Shaping a nanobody against a Trichomonas DUF4833 protein

A phenylalanine on a target helix, met by all three binding loops (CDRs) of the starting nanobody, marks this site on the DUF4833 domain-containing protein of Trichomonas vaginalis. Every structure and outcome here is computed rather than measured.

Target: MTQEKVSYELFRFTKSENKNYVVYEVVMKKDDPTKMDTVHGYWVLGQTDGSIEELNWFEKKFGYGIQIDKVEEDKITFHCVAIKYFVLICEKAGDKYQCRTEIDGVQAYISSIYIDVTTVILIKPVIHSITVTGHAVDDGREVKQVIVPNKK

Starting nanobody: QVQLVESGGGLVQAGGSLKVSCAASGRTFGQYHNAWFRQAPGKEREFVSGILTDGSTGYADSVKGRFTISRDNTKNTVSLQMDSLKPEDTAVYYCAAVDTVFSSNLRFFFPDYWGQGTQVTVSS

With each chain numbered sequentially, that residue is target Phe62. The binder's framework covers nearby target Trp57 and Phe58, while CDR3 reaches a hydrophobic patch around target Ile115, Ile127 and Ile130. Each variant mutates the best binder so far, the incumbent, and is judged against it.

What does R107L + F109N do in CDR3?

Result: It is predicted to be very damaging, and no reliable pose emerges. Binder Arg107 and Phe109 form backbone hydrogen bonds with target Ala82 and Phe62, and their side chains probably help hold the loop there.

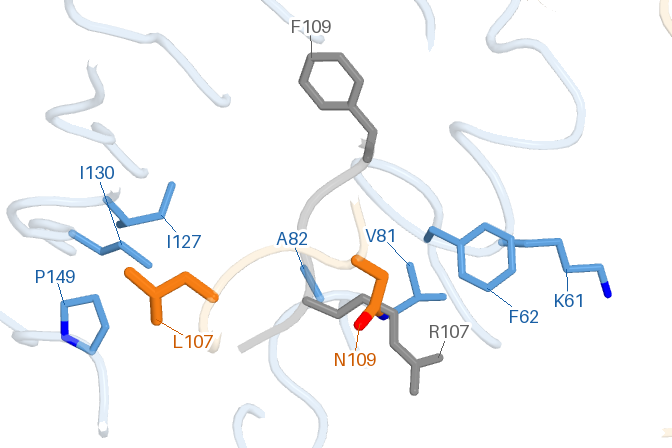
F109N + R107L laid onto the earlier pose near target Phe62 and Ala82, with old side chains gray, new ones orange and target residues blue. These views use one predicted model apiece and draw its polar contacts as dashes; the description keeps to bonds found in a majority of the models.

How does V98I + F108I fare in the same loop?

Result: It is predicted to improve binding and becomes the incumbent. Binder Ile98 keeps valine's contacts with target Phe58 and Phe62. Binder Ile108 leaves the isoleucine patch and only grazes target Phe62, while binder Asn105 gains a hydrogen bond to target Asn150. The loop may settle better, but neither mutation can be credited alone.

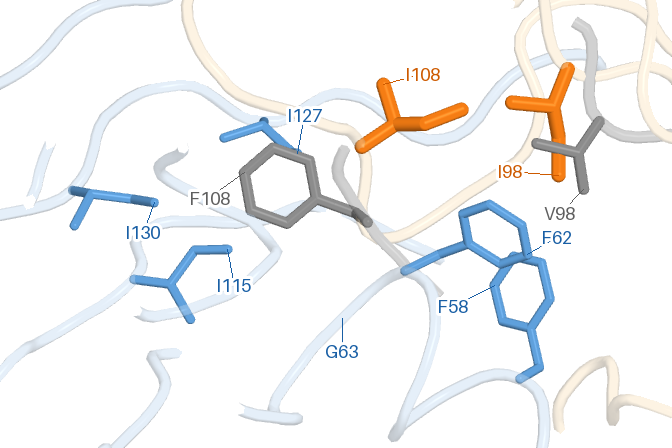
F108I + V98I with target Phe58, Phe62 and Ile127.

What about L52N + G58M in CDR2?

Result: The predicted effect is strongly negative, leaving the binder's placement uncertain. Binder Leu52 rests on target Trp57 and Phe62, rings that probably suit polar asparagine poorly. Methionine may also crowd target Trp57, which the glycine only brushes.

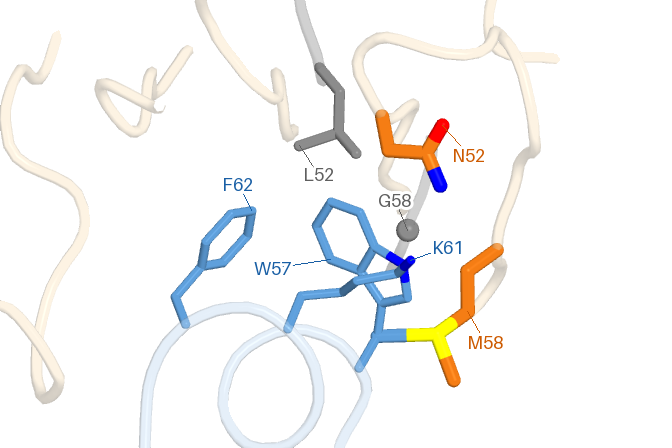
L52N + G58M with target Trp57, Lys61 and Phe62.

What follows from T57I + F102S, in CDR2 and CDR3?

Result: The pair is predicted to be advantageous and is carried forward. Local contacts do not explain why: binder position 57 still skims target Trp57, and neither residue at 102 has a steady partner. In the framework, binder Glu44 gains a hydrogen bond to target Asn18, and binder Arg45 bonds to target Thr119 and Ile123.

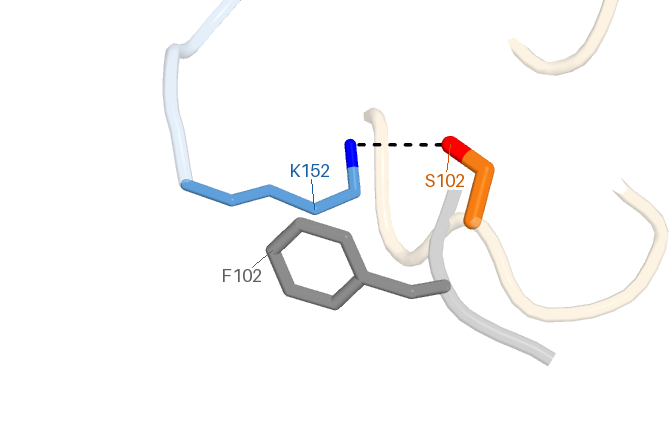
F102S with target Lys152.

How does CDR3 respond to S103W + N105Y + F109M + F110I?

Result: Binding is predicted to be severely impaired, with no dependable pose. In the incumbent, binder Phe109 now reaches the isoleucine patch, binder Phe110 lies against target Pro125, and binder Asn105 hydrogen-bonds to target Lys84, Val148 and Asn150. Disturbing any of these could be responsible.

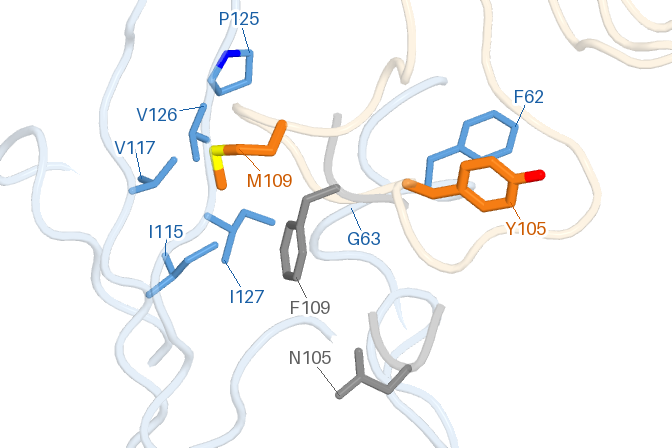
F109M + N105Y laid onto the earlier pose near target Phe62, Ile115 and Ile127.

What happens with S103F + S104A?

Result: This is predicted to destabilize the complex greatly. Both binder serines lightly touch target Lys84 and Asn150, whereas their replacements make no lasting contact, and binder Arg45 loses its hydrogen bonds. This polar edge may suit nonpolar side chains poorly.

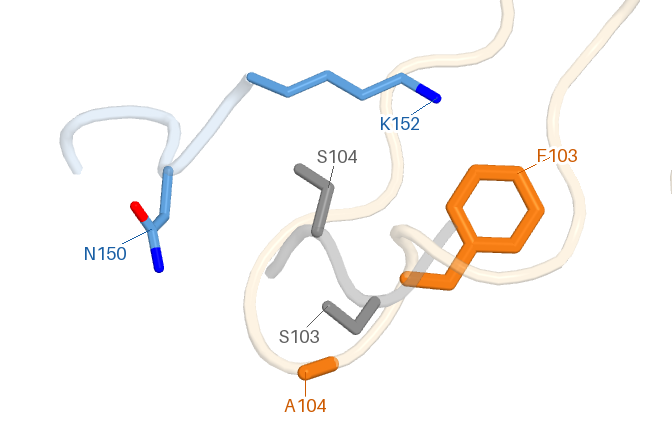
S103F + S104A with target Asn150 and Lys152.

Where does L52F + S104G lead?

Result: The predicted effect is sharply negative. Binder Phe52 meets target Trp57, Lys61 and Phe62 just as leucine does, and binder Gly104 stays peripheral, so these contacts offer little explanation. The framework hydrogen bonds disappear, though that need not be the cause.

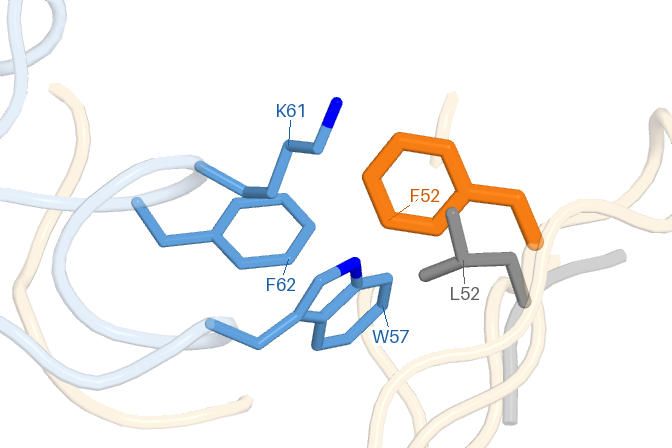
L52F with target Trp57, Lys61 and Phe62.

What comes of N105D + L106T + R107K + F109L?

Result: The set is predicted to be highly damaging. Binder Asp105 loses asparagine's hydrogen bonds, and Thr106 gives up leucine's packing against target Ile83, Ile130 and Pro149. Binder Lys107 keeps the backbone bond to target Ala82, but binder Leu109 loses the one to target Phe62. The loop appears to loosen broadly.

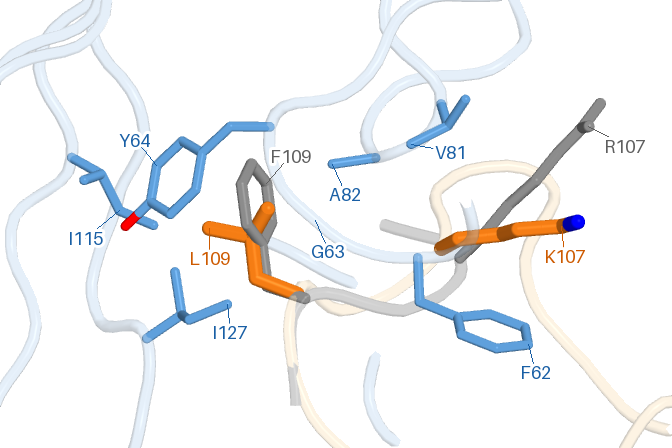
F109L + R107K with target Phe62, Tyr64 and Ala82.

How do the aromatic replacements L52W + N105Y perform?

Result: They are predicted to impair binding greatly, and no convincing complex forms. Tryptophan may be too large for leucine's place beside target Trp57, and tyrosine probably cannot reproduce the asparagine amide's bonds to the target backbone.

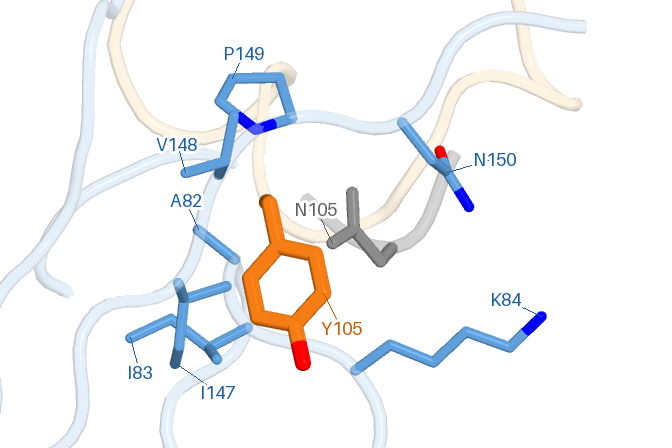
N105Y laid onto the earlier pose near target Lys84, Val148 and Asn150.

And G58F + S102E?

Result: Strong destabilization is predicted, with the pose unresolved. Binder Ser102 has no steady contact to lose, so suspicion falls on the ring replacing glycine beside target Trp57, although the pairing leaves this open.

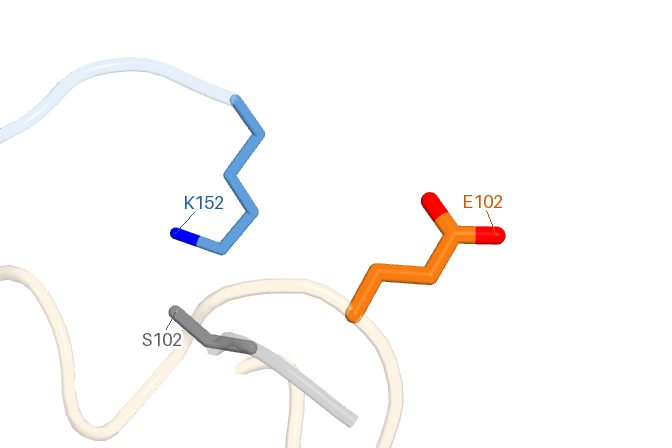
S102E laid onto the earlier pose near target Lys152.

What is the effect of S104P + F109Y?

Result: It is predicted to be damaging. Binder Tyr109 keeps the backbone bond to target Phe62 but trades the isoleucine patch for target Phe58, perhaps because its hydroxyl is costly to bury. Binder Pro104 remains marginal, and binder Ser103 gains hydrogen bonds to target Lys84 while those of the framework vanish.

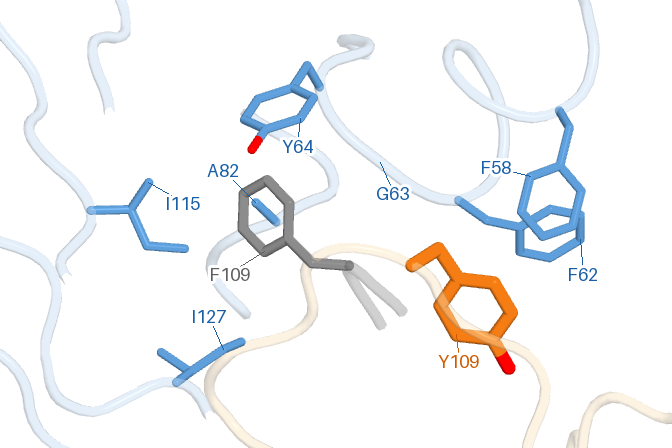
F109Y with target Phe58, Phe62 and Ile115.

How does G50L + G58M + S104I + N105Q turn out?

Result: The predicted effect is heavily negative, without a trustworthy pose. Both CDR2 glycines sit close to target Trp57, where added bulk may clash. In CDR3, isoleucine meets the polar edge, and glutamine may be too long for asparagine's hydrogen bonds.

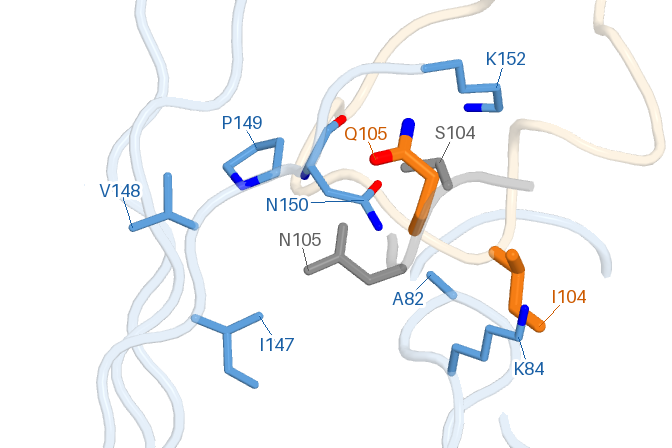
N105Q + S104I laid onto the earlier pose near target Lys84, Pro149 and Asn150.

What does L52D + S104Y + L106I + F109L bring?

Result: It is predicted to impair binding. Binder Asp52 gains a salt bridge to target Lys61 but loses target Phe62. Binder Tyr104 reaches target Lys151, binder Ile106 exchanges target Ile83 for Ile127 and Ile147, and binder Leu109 withdraws from the isoleucine patch. The new contacts apparently do not offset the losses.

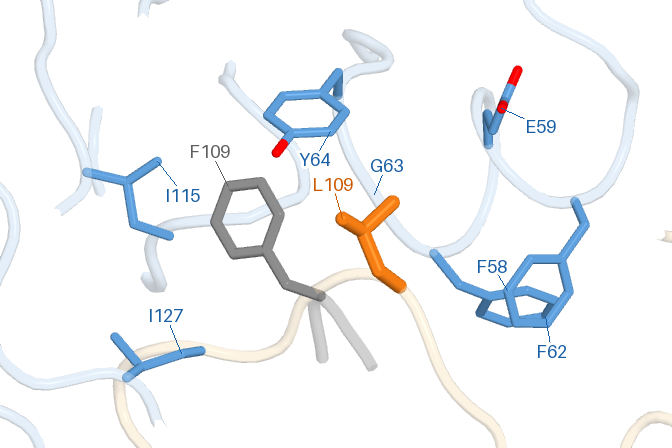
F109L with target Glu59, Phe62 and Tyr64.

What do the acidic replacements G58E + S104D do?

Result: They are predicted to be very damaging, and the binder cannot be placed with confidence. Like methionine and phenylalanine before it, glutamate at binder position 58 may lack room beside target Trp57. Aspartate replaces a serine that lightly touches target Lys84 and Asn150, but any attraction to that lysine seems insufficient to compensate.

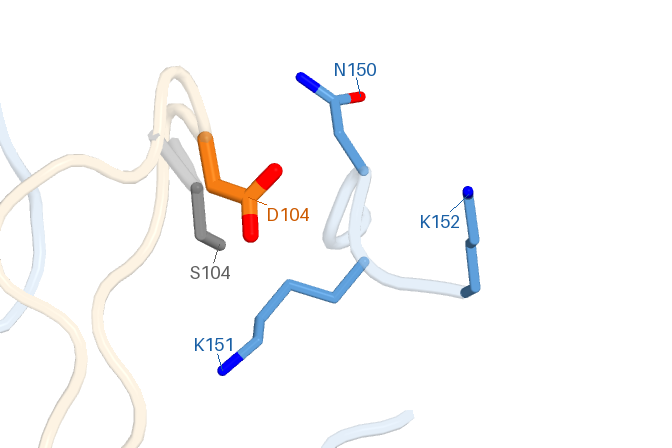
S104D with target Asn150, Lys151 and Lys152.

What of S104T + D112G in CDR3?

Result: The complex is predicted to be much less stable. Binder Thr104 gains a hydrogen bond to target Asn150, but the pose shifts and the framework bonds go. Removing binder Asp112 may sacrifice a loose attraction to target Lys124, which both aspartate and glycine only graze.

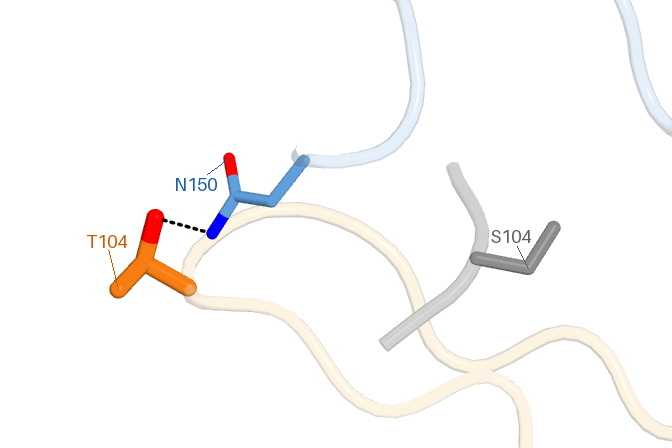
S104T near target Asn150, with the old binder laid onto the new pose.

How does S56D + S103G + F109L + P111I compare?

Result: It is predicted to stabilize the complex and becomes the incumbent. In CDR2, binder Asp56 replaces a faint contact with target Trp57 by a salt bridge to target Lys61, leaving binder Leu52 in place. The backbones of binder Gly103 and Ser102 now bond to target Asn150 and Lys84, respectively, perhaps helped by glycine's flexibility. Binder Leu109 moves from the patch toward target Phe58 and Glu59, and binder Ile111 keeps proline's contact with target Phe58. The framework bonds are lost here too, so they appear dispensable. No single mutation can claim the gain.

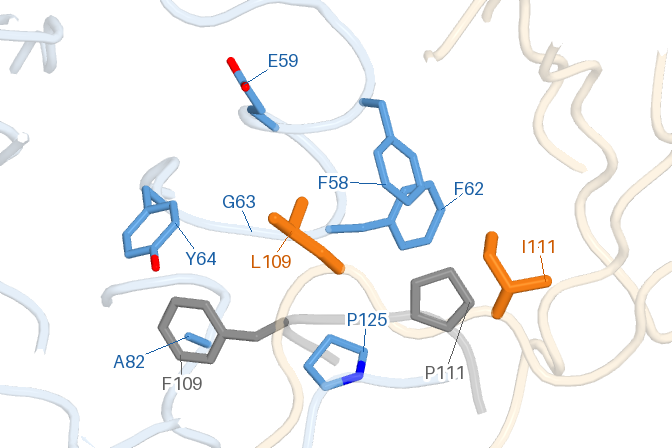
F109L + P111I with target Phe58, Glu59 and Phe62.

Which way does Q31E + S102L go?

Result: It is predicted to be severely damaging. Binder position 31, in CDR1, has no steady partner before or after, while binder Leu102 loses serine's backbone bond to target Lys84. Leucine may reshape the loop, though the added charge could also matter.

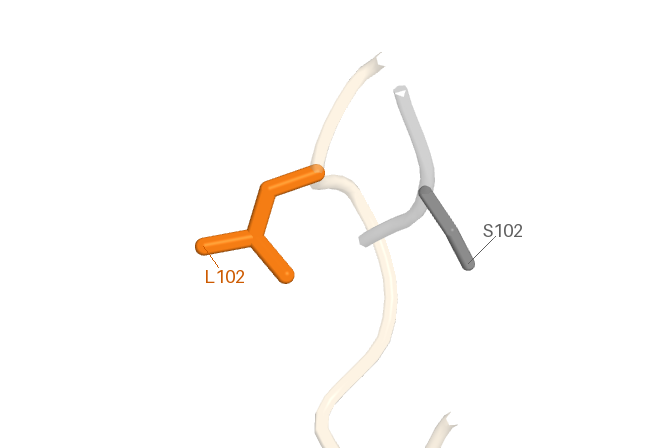
S102L, with no target residue close enough to be drawn.

The best design carries V98I + F108I, T57I + F102S and S56D + S103G + F109L + P111I. It is predicted to bind far better than the starting nanobody, with a confidently modelled interface.

Final nanobody: QVQLVESGGGLVQAGGSLKVSCAASGRTFGQYHNAWFRQAPGKEREFVSGILTDGDIGYADSVKGRFTISRDNTKNTVSLQMDSLKPEDTAVYYCAAIDTVSGSNLRILFIDYWGQGTQVTVSS

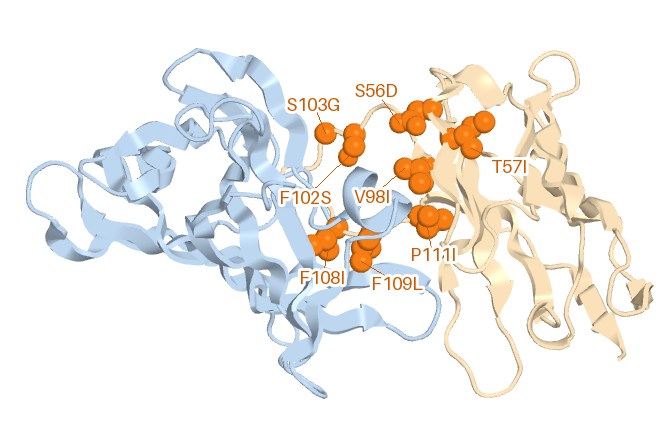
The whole final complex, with the target pale blue, the binder pale orange and side chains that differ from the start as orange spheres.

The predictions favor hydrophobic cover for target Trp57, Phe58 and Phe62, supplied by binder Phe37, Phe47, Leu52, Ile98, Leu109 and Ile111, with an acidic residue at binder position 56 facing target Lys61. In CDR3 they favor binder Asn105 for hydrogen bonding, Leu106 and Ile108 against the isoleucine patch, and backbone bonds from binder positions 107 and 109 to target Ala82 and Phe62. Small residues seem to suit binder positions 102 to 104.

They disfavor enlarging binder Gly58, replacing binder Leu52, Ser104 or Asn105, and adding a polar group at binder position 109. Because every mutation comes with others, these preferences are inferences, but together they suggest that a new polar contact is most useful when the existing hydrophobic cover stays intact.